A nanobody against a VapC family toxin

The starting design was a 119-residue nanobody (VHH), modelled with all three CDRs and part of its framework against a type II toxin-antitoxin system VapC family toxin from a Chloroflexia bacterium. Numbering is sequential along each chain and follows no antibody scheme.

Target sequence: MIRTYLDSGVLIAGSRGTPAAVRSVFDLVPDPGRELVSSAFVRLEVLPKAVHHRRLGEVEFYRWVFARVVAWASLDAALVERAEREALDHGLSATDALHVASAIALGAAELVTTERPTKPIHRATGVAVVAL

Starting design: QVQLQESGGGLVQAGGSLRLSCAASGITLSNNDVAWYRQTPGKQRERIAIILPGGITKYVDSVKGRFTISRDDAKNTMYLQMNSLIPEDTAVYYCNLMKPLDFGSEHFWGRGTQVTVSS

This is the structural model for those sequences.
């Protein structure tokens, strides 16, 4: 089983992206050869806003993904310190650094992102960053 | 009170077929993920096939084209049809039901059924 971390953009793309992106997410999430991992940061990024605005289909989709997550990284001081090191080492935004740090802390074999391969998140070396 | 009971395992020659069944009680299969896992000695249990509530099936590469997962909601039973069996398919097979919760999921497991494929 391959441990796979999905950044928030991938979840958003699965809920309301292009048809190709939606198909890719619906192939990836239930893949029996994969084991999904996630973080409190991903949940904070996507779920409260969808609930607040009563986007019921979007909420149901996020809950569907989260039900298939086997391990969760906590958003604590140790994670933030790891993210600072990743941001320093690779010139990452705070958001990208938190995703990378979370994936590394969870022992993910891959971090899937909607960011094109030329974008800064792909500079990370502690986890294999894969474009959706 | 939730119980999953596998049956249909046994000894079979390479190239042969078996059909595993898993009867559920205390919970319905509809609206939940259902899956088959297998475990060989000294290795971690692996998920090999899954059915989603909408009926979409997914398989790992090692069993694609040989195994078919299905369910009969009226009988509250899931199945695994295993064709073209090879010695590497020898394992204990477990059925699994995953019930989504508001903040995660709950898994229910069968006791397992042994499948042995002789060369």
């Amino acid at each position: 089983m391959i441990r796979t971390y999905l950044d928030s953009g991938v979840l958003i793309a699965g809920s309301r992206g292009t048809p190709a992106a939606v198909r890719s997410v619906f192939d990836l999430v239930p893949d029996p050869g994969r084991e999904l991992v996630s973080s409190a940061f991903v949940r904070l990024e996507v779920l409260p806003k969808a609930v607040h605005h009563r986007r019921l289909g979007e909420v149901e989709f996020y809950r569907w993904v989260f039900a298939r997550v086997v391990a969760w990284a906590s958003l604590d001081a140790a994670l933030v310190e790891r993210a600072e090191r990743e941001a320093l080492d690779h010139g990452l935004s705070a958001t990208d650094a938190l995703h990378v740090a979370s994936a590394i802390a969870l022992g993910a074999a891959e971090l899937v992102t909607t960011e094109r391969p030329t974008k800064p998140i792909h500079r990370a070396t502690g986890v294999a960053v894969v474009a959706l | 009170q939730v119980q999953l009971q596998e049956s249909g395992g046994g000894l079979v020659q390479a190239g042969g077929s078996l059909r595993l069944s898993c009867a559920a009680s205390g919970i319905t299969l509809s609206n939940n993920d259902v899956a088959w896992y297998r475990q060989t000695p000294g290795k971690q249990r692996e998920r090999i096939a899954i059915i989603l509530p909408g009926g979409i099936t997914k398989y790992v590469d090692s069993v694609k084209g040989r195994f078919t997962i299905s369910r009969d909601d009226a009988k509250n039973t899931m199945y695994l049809q295993m064709n073209s069996l090879i010695p590497e398919d020898t394992a204990v097979y477990y059925c699994n039901l995953m019930k989504p919760l508001d903040f995660g999921s709950e898994h229910f497991w069968g006791r397992g059924t042994q499948v042995t494929v002789s060369s």

Binder D33 in CDR1 formed a salt bridge with target R68. In CDR3, M98 lay against target A67 and R68, and S105 hydrogen-bonded to the A67 backbone. In CDR2, L52 rested on target P30, while K58 paired with D27 and lay across P30 and P32. Framework R47 and V60 also met target P32, with R47 hydrogen-bonding to the backbone of D31 and R34.

All structures and effects described here were computed, with designs judged at their predicted interface, and none was measured. Each trial changed binder residues in the working design, the best so far, and was compared with it.

In trial 1, D33→E and I50→Y were predicted to weaken binding greatly. The variant had no reliable placement on the target, so its contacts are unknown. Glutamate keeps the charge that paired with target R68 but reaches further, while tyrosine adds bulk in CDR2 where I50 had only grazed target P30 and P32. Either could have disturbed the fit.

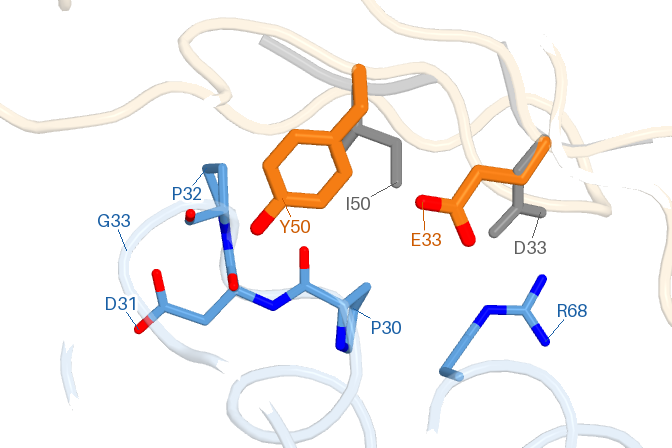
I50→Y and D33→E overlaid on the earlier pose near target P30, P32 and R68, with old side chains gray, new ones orange and target residues blue. In every panel, a dashed line is a polar contact in that particular model; the discussion ignores those that don't recur across predictions.

Trial 2 combined D102→E, S105→N and H107→Q in CDR3 and was predicted to bind better. Where serine had hydrogen-bonded to the backbone of target A67, the longer asparagine reached the backbone of both A67 and V69, a plausible source of the gain. E102 remained marginal at target R63, and Q107 newly brushed V70. Binder R47 gained a hydrogen bond to the target P32 backbone, while M98 lost its packing against A67. This became the working design.

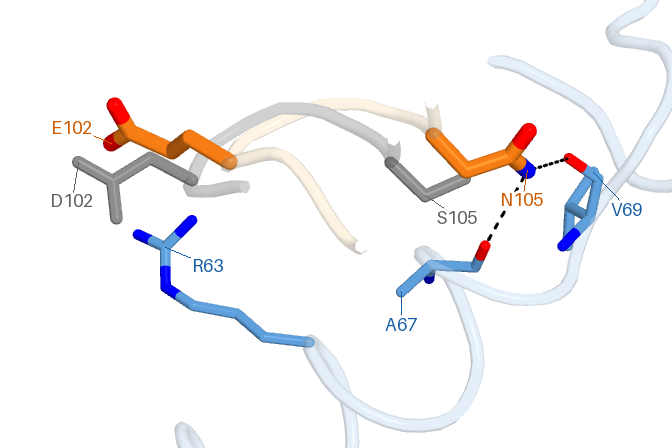
S105→N and D102→E with target R63, A67 and V69.

Trial 3, N105→G with Q107→R, was predicted to bind worse. Glycine has no side chain to hydrogen-bond with target A67 and V69, and R107 made only glancing contact with R68 and V70. Binder F103 gained packing against target L47 and G104 a backbone hydrogen bond with F66, but these apparently did not compensate.

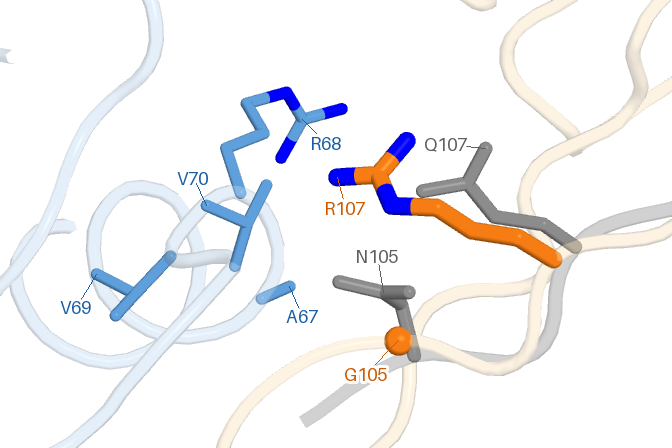
N105→G and Q107→R beside target A67, R68, V69 and V70.

For trial 4, D33→Y, F103→Q and N105→F were predicted to weaken binding sharply. No dependable complex emerged. The changes removed the charge facing target R68, the CDR3 ring lying against R43 and the amide bonded to A67 and V69, so several explanations were possible.

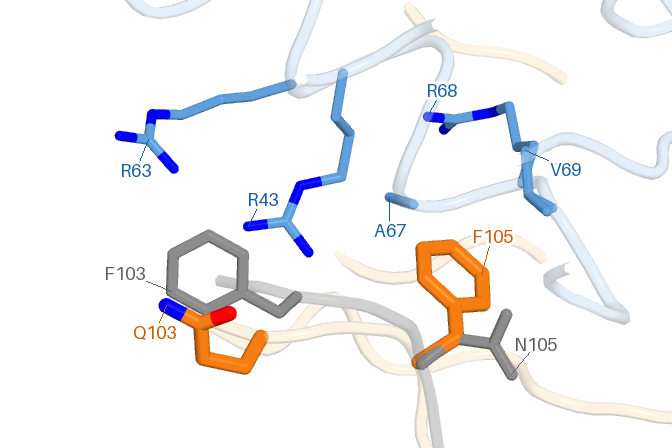
N105→F and F103→Q overlaid on the earlier pose near target R43, A67 and V69.

With I50→V and M98→D, trial 5 was predicted to bind much worse, and its position on the target was uncertain. Valine shortened a side chain that lay against target P32 in the working design. Aspartate might seem a good partner for target R68, but it is short and costly to bury, and probably could not replace the packing of methionine.

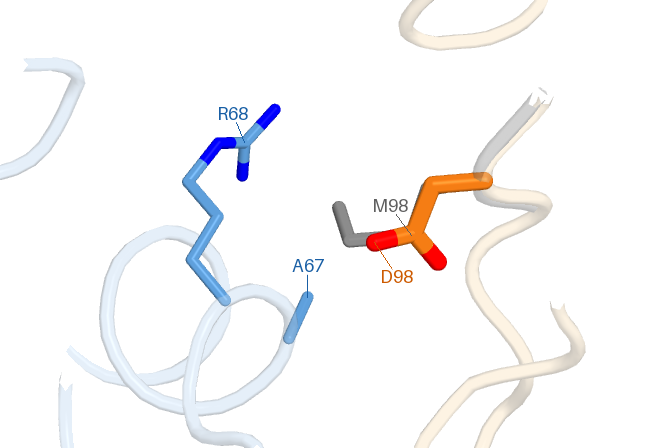
M98→D overlaid on the earlier pose beside target A67 and R68.

Trial 6 made I50→M and L52→V in CDR2, with far weaker binding predicted. The variant could not be placed with confidence. The original side chains had rested on target P32 and P30, respectively. Both replacements were hydrophobic, suggesting that shape and reach mattered along this proline-rich loop.

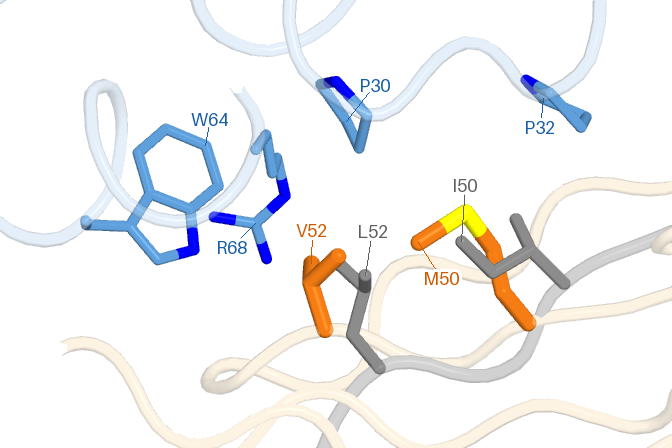
L52→V and I50→M with target P30, P32, W64 and R68.

In trial 7, L52→M and P100→L were predicted to strengthen binding greatly. Leucine at 52 had met only target P30, whereas the longer, flexible methionine also reached W64 and R68. In CDR3, L100 settled against target A67 and R68, where proline had merely skimmed A67. Binder F103 gained packing against target L47 and F66 and a backbone hydrogen bond to W72, though I50 eased away from P32. Broader nonpolar contact probably explained the gain, and both changes entered the working design.

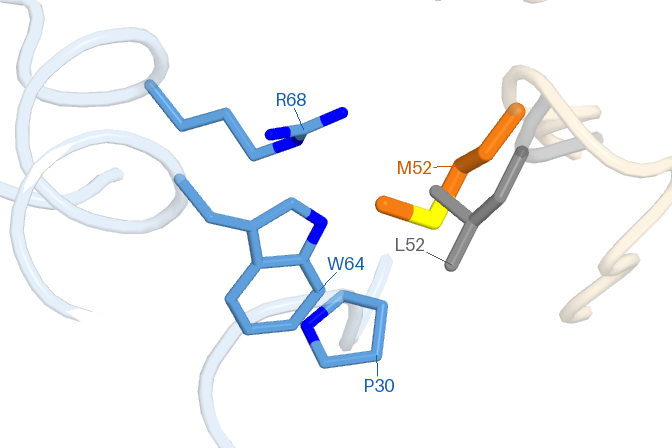
L52→M with target P30, W64 and R68.

Trial 8 introduced M98→H, L101→I and E102→R and was predicted to bind far worse. It gave no trustworthy pose. In the working design, E102 now formed a salt bridge with target R63, so arginine would have put like charges together. Histidine may also have fitted target R68 less well than methionine, while L101 had had little contact to lose.

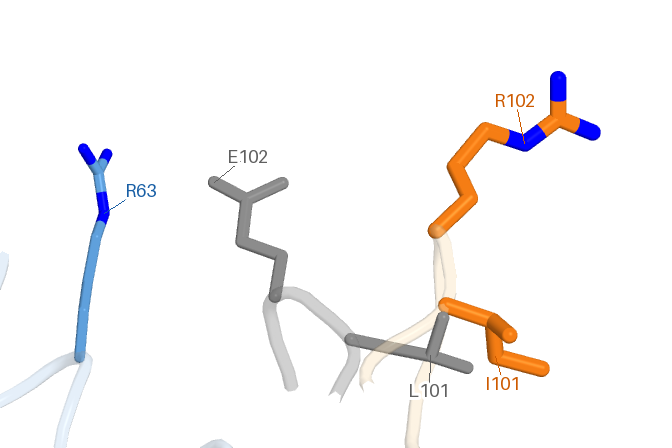
E102→R and L101→I overlaid on the earlier pose near target R63.

P53→A and M98→R, in trial 9, were predicted to leave binding about the same. R98 still lay against target R68, so its long side chain may have preserved the packing despite the like charges. In CDR2, A53 was as peripheral to R68 as proline had been. Binder I56 gained contact with target P30 and F103 with W72, but the working design was retained.

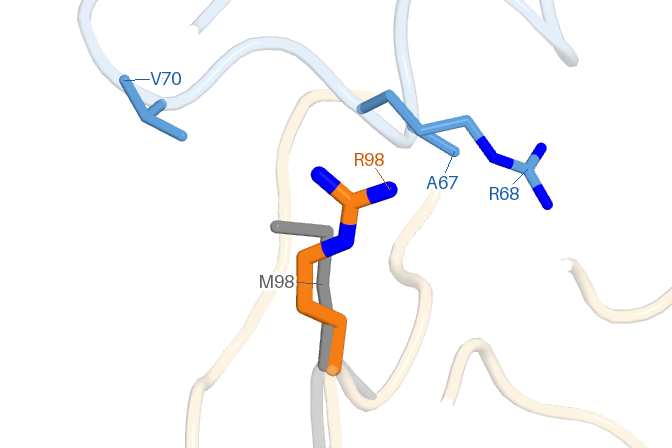
M98→R beside target A67, R68 and V70.

Trial 10 paired G104→A with N105→K, and a large loss of binding was predicted. No convincing complex was found. G104 had made a backbone hydrogen bond with target F66, possibly in a conformation or space that suits only glycine. Lysine, meanwhile, could hardly reproduce the hold of the asparagine amide on target A67 and V69.

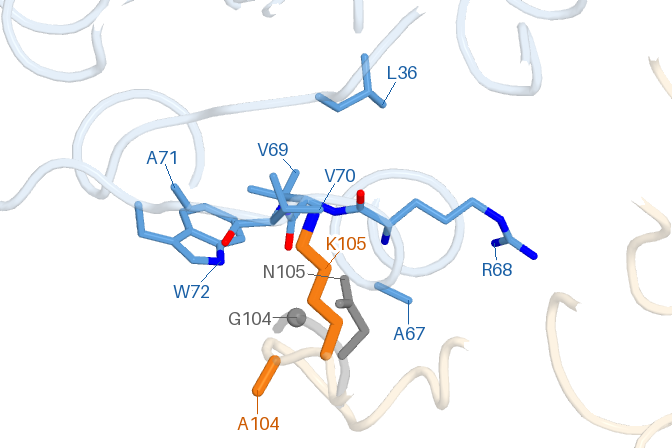
N105→K and G104→A overlaid on the earlier pose along target A67, R68, V69 and W72.

In trial 11, D33→Q and G104→I were predicted to weaken binding severely, leaving the pose unresolved. Neutral glutamine cannot form a salt bridge with target R68, and branched isoleucine could crowd the close approach of CDR3 to the F66 backbone. The two effects could not be separated.

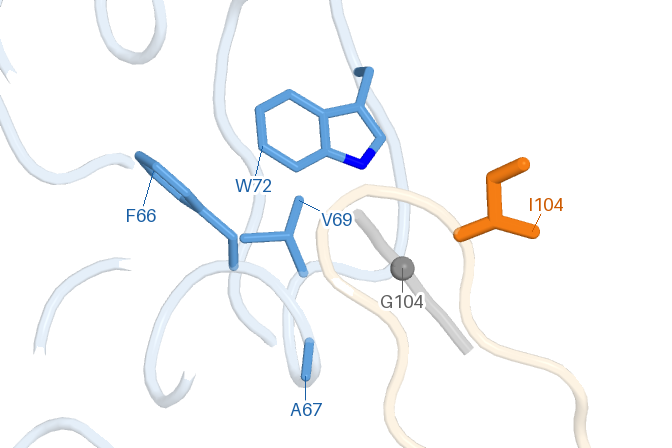
G104→I overlaid on the earlier pose near target F66, A67, V69 and W72.

Trial 12, F103→I with Q107→M, was predicted to bind worse. Isoleucine lay against target R43 and W72 but lost the contacts with L47 and F66 and the backbone hydrogen bond to W72. The broad phenyl ring seemed better able to span this patch. M107 stayed at the fringe of target V70, and new packing of binder E102 against R63 did not make up the difference.

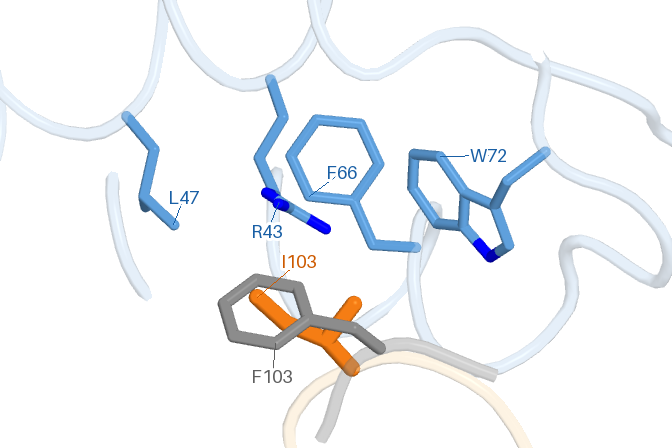
F103→I among target R43, L47, F66 and W72.

The changes of trial 13, I50→L, M98→L and L101→F, were predicted to weaken binding greatly. No reliable pose was obtained. Binder I50 and L101 had made only faint contacts, which do little to explain the result. Branched leucine may have followed target R68 less well than the unbranched side chains of methionine and arginine.

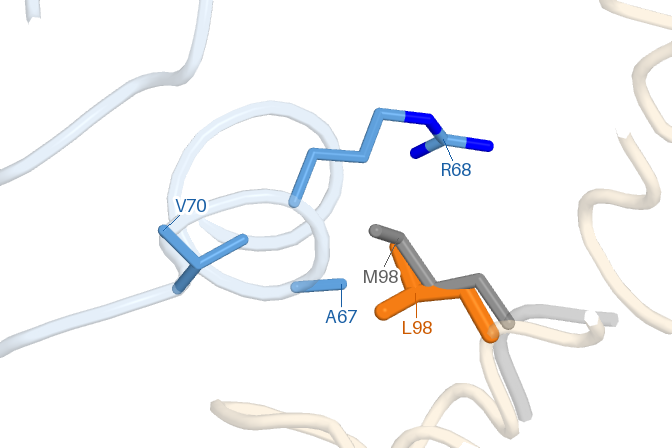
M98→L beside target A67, R68 and V70.

Trial 14 restored two starting residues through M52→L and N105→S and was predicted to bind much worse. L52 kept target P30 but no longer reached W64 or R68, and S105 only brushed A67 and V69, without the hydrogen bonds. Binder M98 also lost its packing against R68 and F103 its hydrogen bond to W72, although I50 returned to P32. This supported the value of M52 and N105 as a pair, without ranking them.

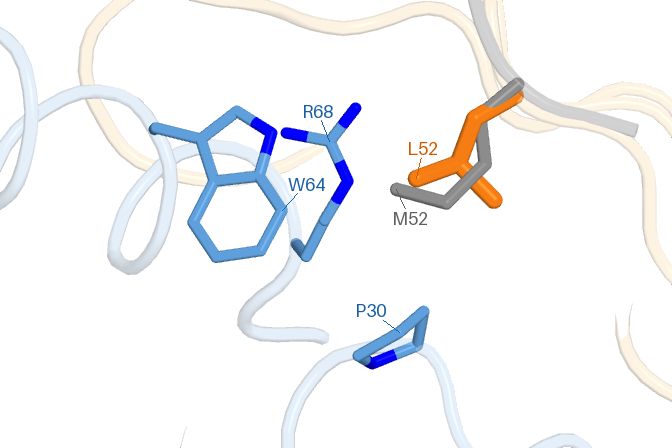
M52→L with target P30, W64 and R68.

For trial 15, D33→I, L100→F and F103→L, the prediction was far weaker binding. The variant lacked a credible pose. Isoleucine removed the charge paired with target R68, phenylalanine enlarged a side chain already resting against A67 and R68, and leucine gave up the ring that spanned R43, L47 and F66.

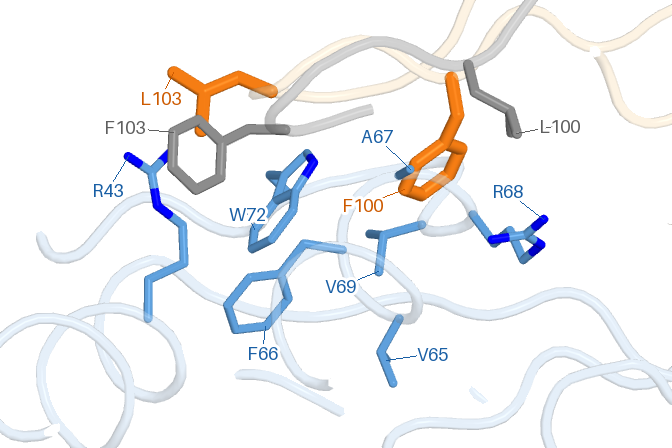
L100→F and F103→L overlaid on the earlier pose near target R43, F66, A67 and R68.

Trial 16 brought L100→S, N105→I and Q107→L into CDR3 and was predicted to bind far worse. Its placement was again uncertain. Serine offered little nonpolar surface to target A67 and R68, and the isoleucine side chain could not hydrogen-bond to A67 or V69. Q107 had hardly engaged the target, making it a less obvious cause.

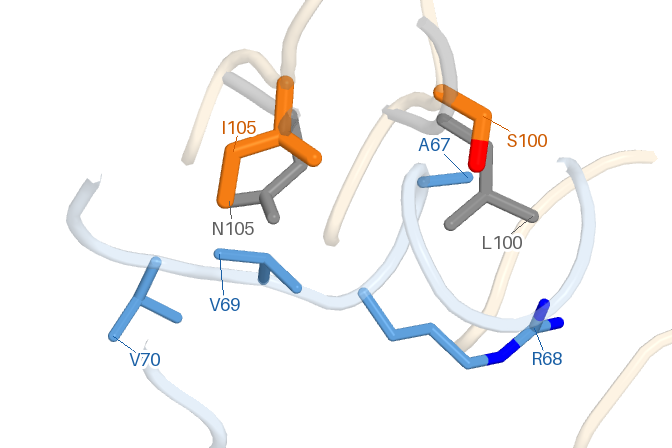
N105→I and L100→S overlaid on the earlier pose along target A67, R68, V69 and V70.

In trial 17, D33→Y and L100→Q were predicted to weaken binding sharply, with no dependable pose. Both positions had addressed target R68, one by charge and the other by packing. Losing the acid and making the leucine site polar probably undermined that shared contact.

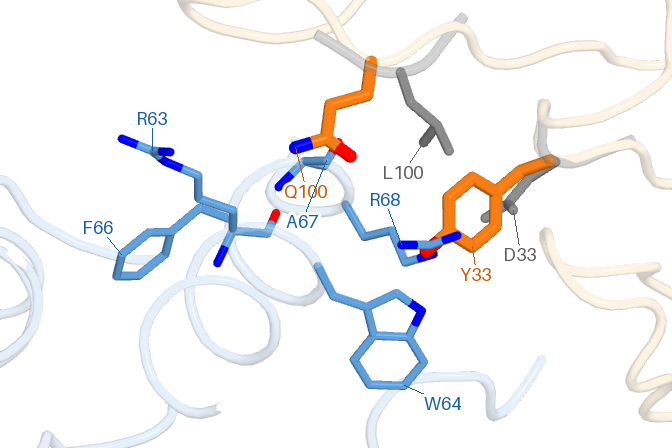
L100→Q and D33→Y overlaid on the earlier pose near target W64, A67 and R68.

Trial 18 combined V34→M with P53→A and was predicted to bind better. Neither valine nor methionine at CDR1 position 34 made steady contact with the target, and position 53 remained marginal at R68. Binder F103 gained packing against target W72, as in trial 9, which also contained A53. The contacts did not clearly explain the gain, which may have reflected an indirect adjustment of the loops. Both changes were kept.

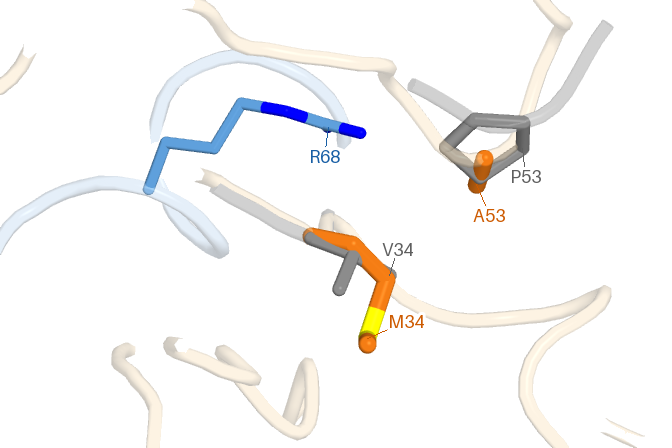
P53→A and V34→M with target R68.

This was the best design overall and was predicted to bind far better than the start. It carried V34→M, L52→M, P53→A, P100→L, D102→E, S105→N and H107→Q, and its interface was modelled with confidence.

Final design: QVQLQESGGGLVQAGGSLRLSCAASGITLSNNDMAWYRQTPGKQRERIAIIMAGGITKYVDSVKGRFTISRDDAKNTMYLQMNSLIPEDTAVYYCNLMKLLEFGNEQFWGRGTQVTVSS

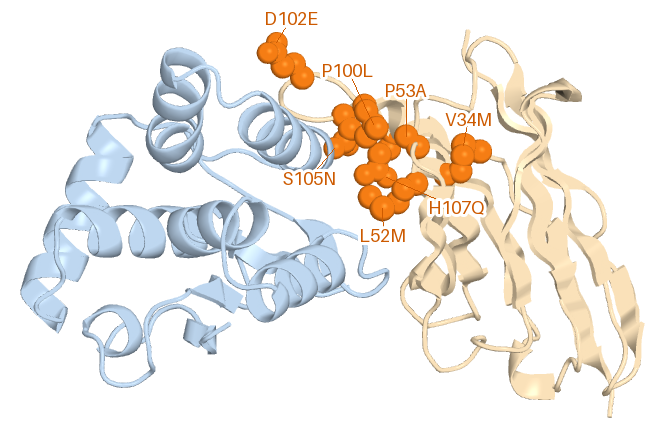
The whole final complex, with the target pale blue, the binder pale orange and side chains that differ from the start shown as orange spheres.

Every trial changed several residues, so the preferences at individual positions remain inferences. The predictions favored surrounding target R68 with a short acid at binder position 33 and nonpolar packing from M52, M98 and L100, with M52 also reaching target P30 and W64. Along CDR3, they favored an acid at 102 facing target R63, phenylalanine at 103 across R43, L47, F66 and W72, glycine at 104 against the F66 backbone, and asparagine at 105 bonded to the backbone of A67 and V69. Binder Y37, R47, K58 and V60, never varied, completed the interface around target M1, D27 and the stretch from P30 to R34.

The predictions disfavored variants that replaced D33 or I50, shortened M52, made L100 polar or aromatic, reversed the charge at 102, removed the ring at 103, added a side chain at 104 or gave up the amide at 105. At 98, only long, unbranched side chains appeared in designs that held up. Overall, the modelled interface favored side chains long enough to span neighboring target residues, provided the salt bridges and backbone hydrogen bonds stayed in place.